The target was a PKD domain-containing protein from Lysobacter.

Target sequence: MKTSVLSALVLTGALALGHSPNAHAAASADFQGLCAWNAAHTQFSCNFDANRPASNPTRCPGSFVWKYQWDFDDGSTLLTGNPVVSHTFPNAQDRFVSLTAICWSGETATRLRHVCTQFGTLGCLKVNGTWN

Starting minibinder sequence: SAEAFRRAVIEALGLTEEEYDRFMAAYEELEDERRESGNQNSEEALEETLEEMVSEGRREEFLRFLEEAKKLENPDDALEALEKLGREVKREEQ

Backbone model:
Amino acid sequence: MKTSVLSALVLTGALALGHSPNAHAAASADFQGLCAWNAAHTQFSCNFDANRPASNPTRCPGSFVWKYQWDFDDGSTLLTGNPVVSHTFPNAQDRFVSLTAICWSGETATRLRHVCTQFGTLGCLKVNGTWN
Amino acid sequence: SAEAFRRAVIEALGLTEEEYDRFMAAYEELEDERRESGNQNSEEALEETLEEMVSEGRREEFLRFLEEAKKLENPDDALEALEKLGREVKREEQ
């Protein structure tokens, strides 16, 4: 074996933390939603953005994002190259929406978020007409 | 794999290993800047990096390829197609 590949694996990243080769950081996924009710408050619609928040965007270190796989928890899914998607939910139920980023490297990362429809719930994606 | 992707891009863009490392570092820096400024154009950093580091003809072919590859149904086919592009580009360079 040419020493370049194995040298990188063995070379220096060894700390007490069970070091891995220093090839790249792991893929990660995150998103925000901009959600709003219809006039009758019977359904809501969201724009979801995988590039939000800017401080922790979906990324594929060492390659590029190939596609985004969305599961909207209402029986529908979407596989798209667009980091922004629009979706209308069929009713007012809370949803557990997931995003899986699929990297050109073959690596994936998944983020699940609770989309909450009741006021006062903490730690969830709210239907309030603002990005969160 | 990240290694297969790296090799395929090197061949498709006609880069050395060192040039690839600089390319990816520049791309990632521009992506971070784009995101911090709130710019929603997710393709901008890649296009800018290619304009600065890769010849026009190679850039156009690579970008066209990426658009077509997004129409494929699974990622293994996309990576295989990229590897094929790299081999074709390398053959044409003698």
């Amino acid at each position: 074996m040419k020493t370049s590949v194995l040298s990188a694996l063995v070379l220096t990243g060894a700390l007490a933390l069970g070091h891995s080769p220093n090839a790249h950081a792991a893929a990660s996924a995150d998103f925000q939603g901009l959600c709003a009710w219809n006039a009758a408050h019977t359904q809501f619609s969201c724009n979801f953005d995988a590039n939000r928040p800017a401080s922790n965007p979906t990324r594929c270190p060492g390659s590029f994002v190939w596609k985004y796989q969305w599961d909207f928890d209402d029986g529908s899914t979407l596989l798209t190259g667009n980091p922004v998607v629009s979706h209308t939910f069929p009713n007012a139920q809370d949803r557990f929406v997931s995003l899986t980023a699929i990297c050109w490297s073959g690596e994936t990362a998944t983020r699940l978020r609770h989309v909450c429809t009741q006021f006062g719930t903490l730690g969830c994606l709210k239907v309030n007409g603002t990005w969160n | 794999s990240a290694e297969a992707f790296r090799r395929a891009v090197i061949e498709a863009l006609g880069l050395t290993e060192e040039e690839y490392d600089r390319f990816m570092a520049a791309y990632e820096e521009l992506e971070d800047e784009r995101r911090e400024s709130g710019n929603q154009n997710s393709e901008e950093a890649l296009e800018e990096t290619l304009e600065e580091m890769v010849s026009e003809g190679r850039r156009e072919e690579f970008l066209r390829f990426l658009e077509e590859a997004k129409k494929l149904e699974n990622p293994d086919d996309a990576l295989e197609a990229l590897e094929k592009l790299g081999r074709e580009v390398k053959r044409e360079e003698q």

All structures and binding outcomes described here were predicted by computation, and none was measured experimentally.

## Mutant 1: S1R and L46R

The S1R/L46R mutant was predicted to bind far more weakly than the starting design, which remained the working design. Binder S1 had made a backbone hydrogen bond with target S105, and L46 had rested against target F64. The mutant could not be placed reliably on the target. A charge beside that aromatic ring may have been costly, but neither change was tested alone.

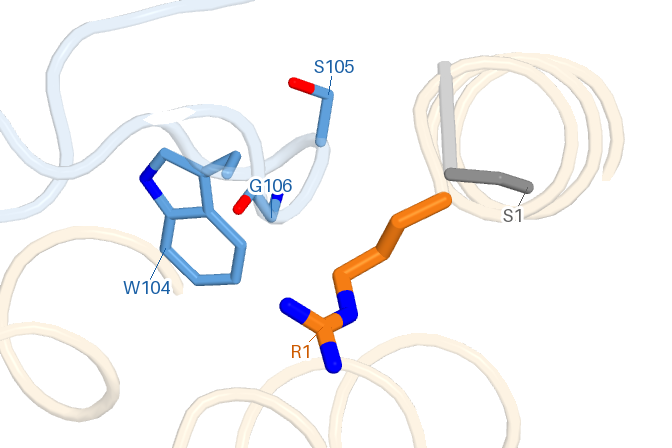
S1R overlaid on the earlier design's pose, with the old side chain gray, the new one orange and target W104, S105 and G106 blue. In every panel, a dashed line is a polar contact in that particular model; the description keeps to bonds found in a majority of the models.

## Mutant 2: F23L and A69M

F23L with A69M was a large loss for predicted binding. Binder F23 had contacted target F64, while A69 lay against target W104 and hydrogen-bonded through its backbone to target W66. No dependable complex emerged. Methionine may have crowded a space suited to alanine, or leucine may have filled the phenylalanine's space poorly.

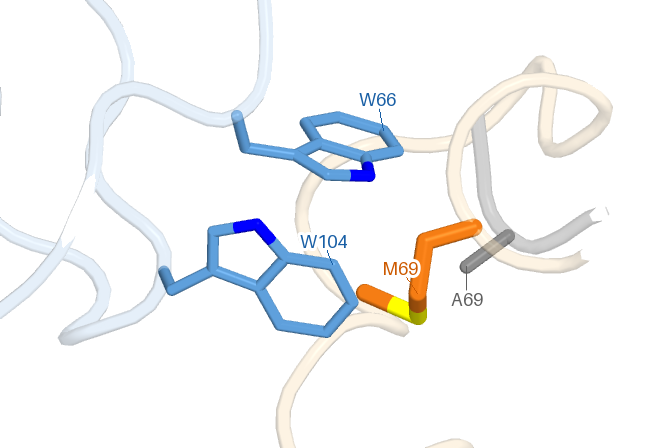
A69M overlaid on the earlier design's pose, beside target W66 and W104.

## Mutant 3: K70S

The computed outcome for K70S, relative to the working design, was a loss. Binder K70, in helix 4, had hydrogen-bonded through its backbone to target K67, and the mutant's placement was uncertain. Serine has the same backbone atoms, so this contact did not explain the result.

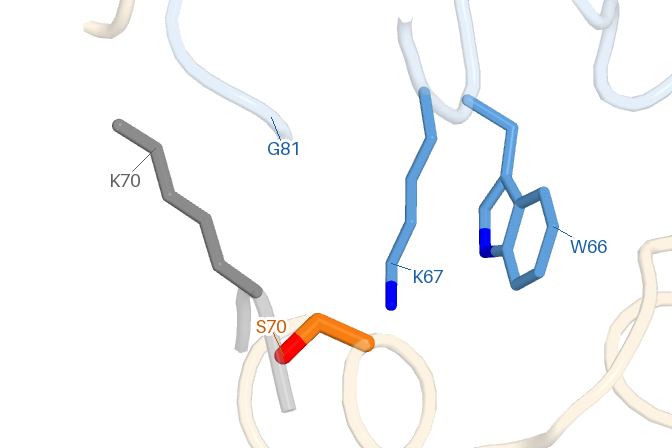
K70S with target W66, K67 and G81.

## Mutant 4: P75L

The P75L mutant was modelled as a better binder than the working design, and replaced it. In binder helix 5, proline had contacted target W66 and I102, whereas leucine lay against both W66 and W104. Its longer reach may have helped, as may the removal of proline's backbone constraint.

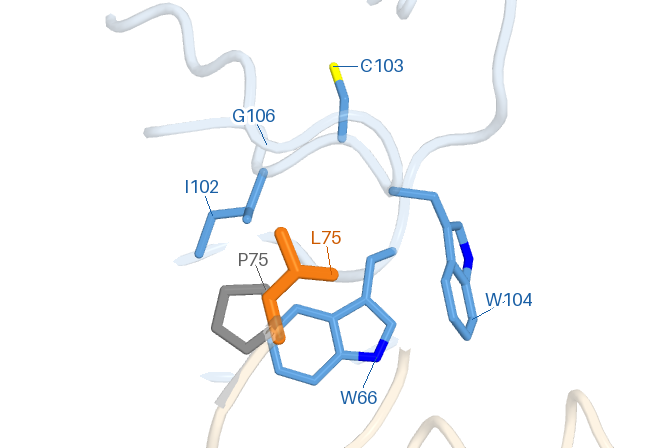
P75L with target W66, I102 and W104.

## Mutant 5: F23S

Compared with the working design, the F23S mutant was expected to bind far more weakly. Binder F23, in helix 2, had only grazed target F64 by this stage, yet serine left no reliable binding arrangement. The large ring may therefore have mattered chiefly in supporting the binder's own fold.

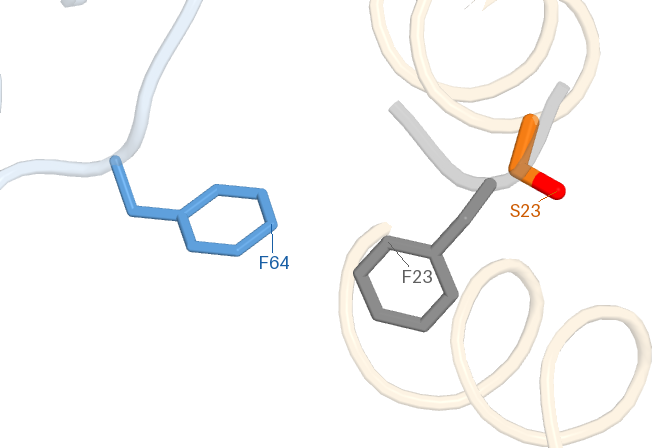
F23S with target F64.

## Mutant 6: Y20F and L46I

Y20F with L46I was a predicted gain for binding, and both changes were kept. Binder Y20 had brushed target G62, while F20 made no lasting contact. In helix 3, I46 preserved leucine's nonpolar contact with target F64. Elsewhere, binder Q40 gained a hydrogen bond to target D49, and binder L66 met target F64. This suggested a subtle resettling of the interface, attributable to either change or both.

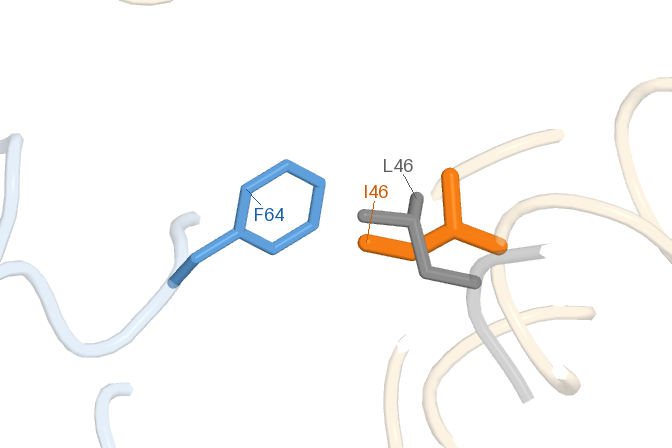
L46I with target F64.

## Mutant 7: A25P and L82I

For A25P with L82I, the modelled outcome against the working design was a large loss. Binder A25 had made no persistent target contact, while L82 had leaned on target W104. The mutant had no trustworthy placement. Proline plausibly disrupted helix 2, although a poor fit of the β-branched isoleucine could not be excluded.

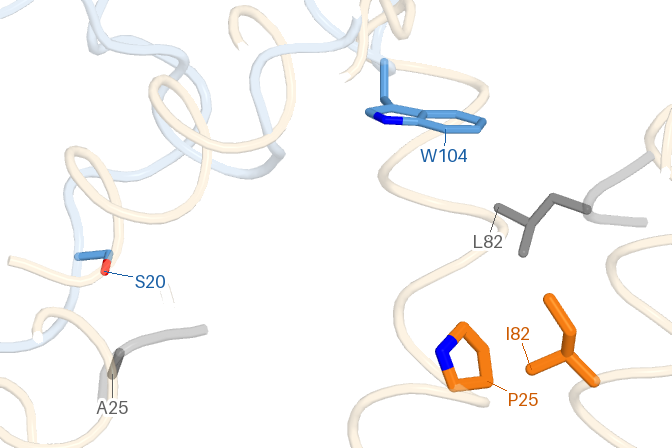
L82I and A25P overlaid on the earlier design's pose, with target S20 and W104.

## Mutant 8: E73D

The E73D mutant was predicted to be a worse binder than the working design. Both acidic side chains, in a binder loop, only skimmed target W66, K67 and L79, so the local contacts offered little explanation. The hydrogen bond from binder Q40 to target D49 disappeared, perhaps reflecting a wider shift.

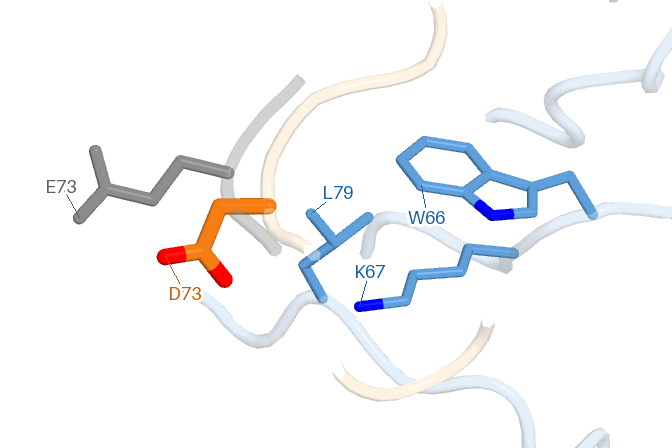
E73D with target W66, K67 and L79.

## Mutant 9: S42Q and N74D

The S42Q/N74D mutant was computed to bind more tightly than the working design, and both changes were carried forward. Binder S42, in helix 3, had lacked a stable target contact in the working design. Glutamine reached target F64 and V65 and hydrogen-bonded to the V65 backbone, while binder D74, like the asparagine before it, only grazed target W66.

Binder Q40 traded its bond to target D49 for contact with N51, and binder L66 and L82 lost their respective contacts with target F64 and W104. The glutamine seemed the likelier source of the gain, but this mutant did not separate the two changes.

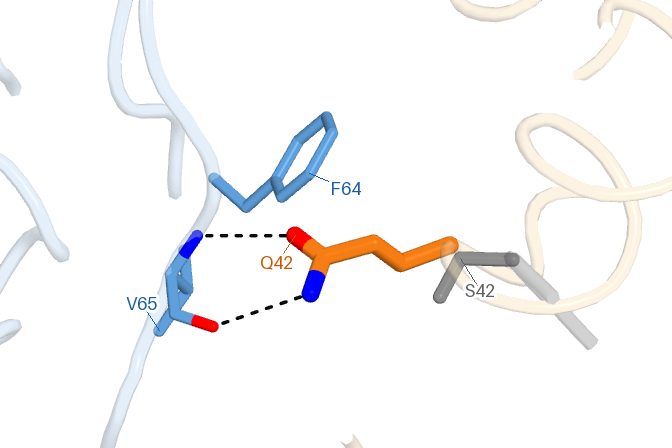
S42Q with target F64 and V65.

## Mutant 10: K71L and E73A

K71L with E73A was roughly neutral for predicted binding and was not kept. Before and after, binder position 71 brushed target K67, and position 73 brushed target W66 and K67. Alanine also lightly touched target L79, and binder L66 regained target F64. The two charges appeared dispensable, at least when removed together.

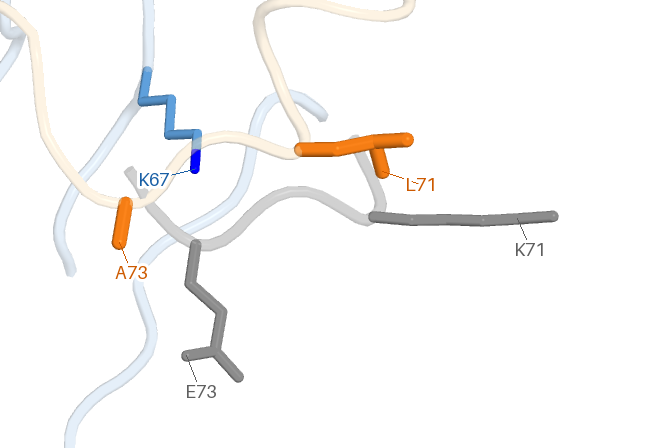
E73A and K71L with target K67.

## Mutant 11: Q40F

The predicted outcome for Q40F was a gain over the working design, and the change was adopted. In this binder loop, glutamine had rested against target N51, which phenylalanine scarcely touched. The new contacts arose elsewhere: binder A2 formed a backbone hydrogen bond with target S105, and binder E31 settled against target R59 in a salt bridge. The benefit was probably indirect, perhaps through a change in how the binder sat.

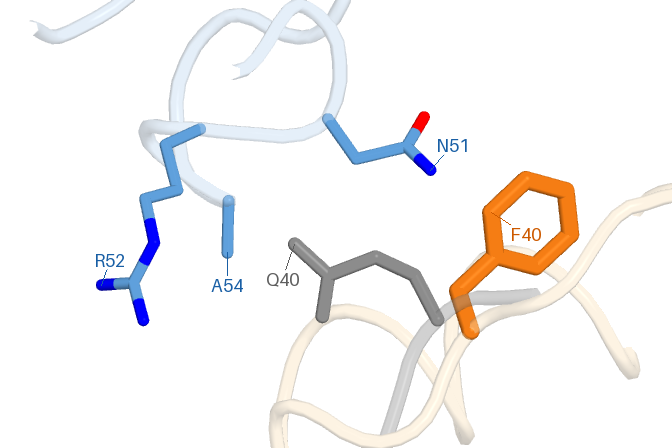
Q40F with target N51, R52 and A54.

## Mutant 12: Q42N

The Q42N mutant was modelled as a worse binder than the working design. Asparagine lost the contact with target F64 and the hydrogen bond to the V65 backbone, keeping only a glancing touch on V65. A new contact between binder R35 and target N51 did not compensate. Because both side chains end in an amide, the comparison suggested that glutamine's extra methylene supplied the necessary reach.

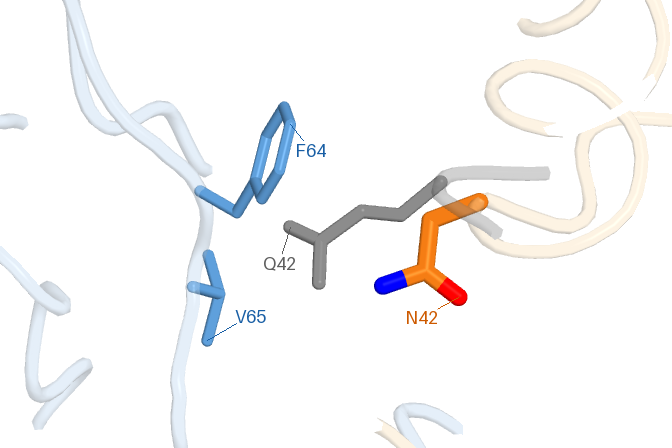
Q42N with target F64 and V65.

## Mutant 13: F5L and D32W

The F5L/D32W mutant was expected to bind about as well as the working design and was not adopted. In binder helix 1, L5 retained target S63 and W104 but lost F64. In helix 2, W32 replaced a salt bridge to target R59 with packing against P57 and R59. Binder A2 also lost its bond to target S105. The broad tryptophan ring may have offset these losses, or each change may have mattered little.

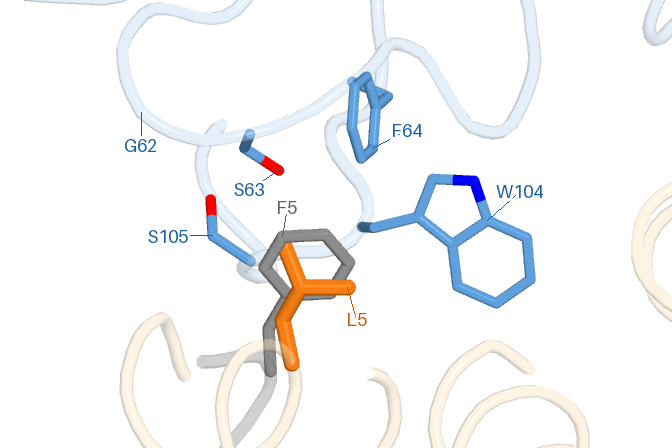
F5L with target S63, F64 and W104.

## Mutant 14: K71E and A78I

K71E with A78I was a loss for computed binding. Binder position 71 gave up its faint contact with target K67, while I78, like alanine, lay against target W66 and W104. The bond between binder A2 and target S105 was lost. Isoleucine may have been too bulky beside the tryptophans, though the charge reversal could also have contributed.

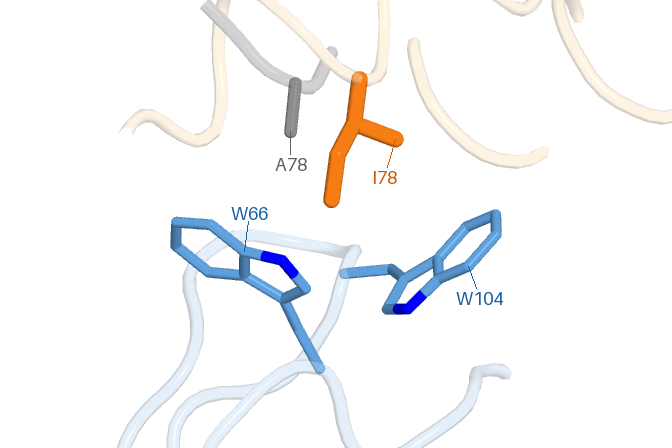
A78I with target W66 and W104.

## Mutant 15: A2Q and L72M

For A2Q with L72M, the predicted outcome was essentially a tie, and the working design stood. Binder Q2 exchanged the backbone bond with target S105 for packing on that residue and a hydrogen bond to the target P61 backbone. Binder M72 kept leucine's backbone bond to target K67, consistent with a contact that depended little on the side chain.

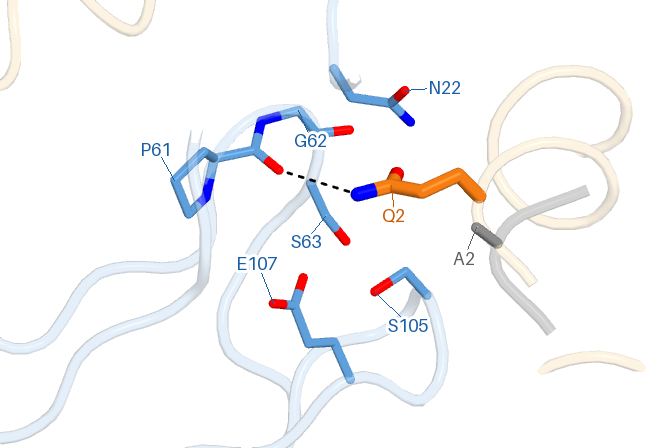
A2Q with target P61, G62, S63 and S105.

## Mutant 16: L75N

The L75N mutant was modelled as about as good a binder as the working design, so leucine stayed. Leucine had contacted target W66 and W104. Asparagine lay against target W66 and I102 and hydrogen-bonded to the backbones of C103 and G106, while binder A2 lost its bond to target S105. Polar bonds apparently could substitute for nonpolar packing, suggesting that the earlier gain over proline did not require a hydrophobic side chain.

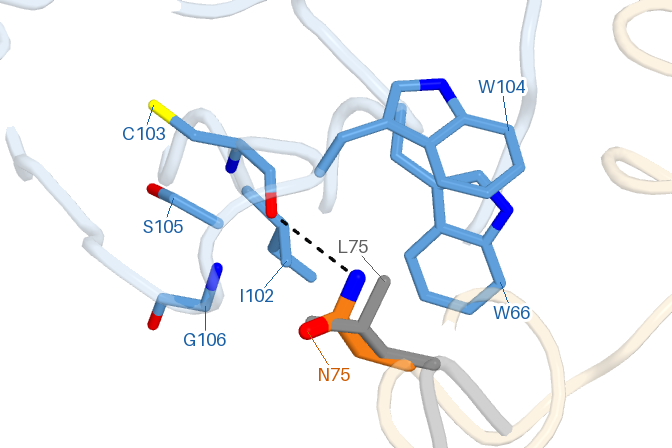
L75N with target W66, I102, C103, W104 and G106.

## The resulting design

The best design was mutant 11, which carried Y20F, Q40F, S42Q, L46I, N74D and P75L. It was predicted to bind far better than the starting design, and its interface was modelled with confidence.

Final sequence: SAEAFRRAVIEALGLTEEEFDRFMAAYEELEDERRESGNFNQEEAIEETLEEMVSEGRREEFLRFLEEAKKLEDLDDALEALEKLGREVKREEQ

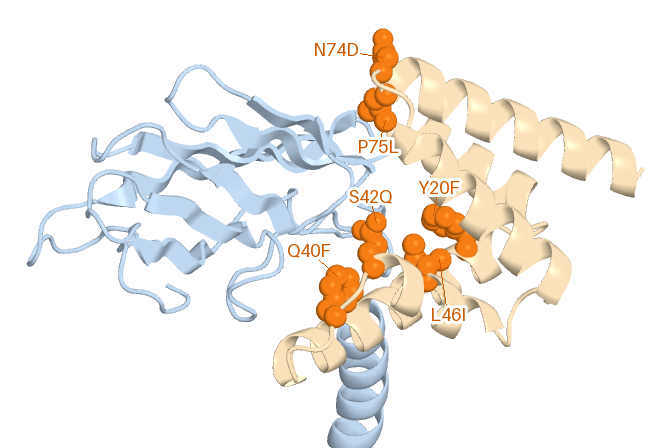
The whole final complex, with the target pale blue, the binder pale orange and side chains that differ from the start as orange spheres.

## What the predictions favored

The predictions favored a binder that covered the target's aromatic F64, W66 and W104 with well-fitted, largely nonpolar side chains. Binder F5, F23, M24, Y27 and I46 gathered around target F64. Binder F5, F65, L66, A69, L75, A78 and L82 met target W104, with L75 and A78 also covering W66. Binder position 75 accepted leucine or asparagine in preference to proline, and position 40 favored phenylalanine over glutamine despite little direct contact.

Around this core, the favored polar contacts included a glutamine at binder position 42, long enough to reach the target V65 backbone. Acidic binder E31 and D32 paired with target R59, although tryptophan at position 32 was tolerated alongside F5L. The binder's backbone supplied hydrogen bonds from S1 and A2 to target S105, and from A69, K70 and L72 to target W66 or K67.

The single changes to avoid in the binder were F23S, Q42N, K70S and E73D, each of which shortened a side chain. Paired changes argued more tentatively against a charge at position 46, proline within helix 2, and bulky replacements for the small alanines at positions 69 and 78.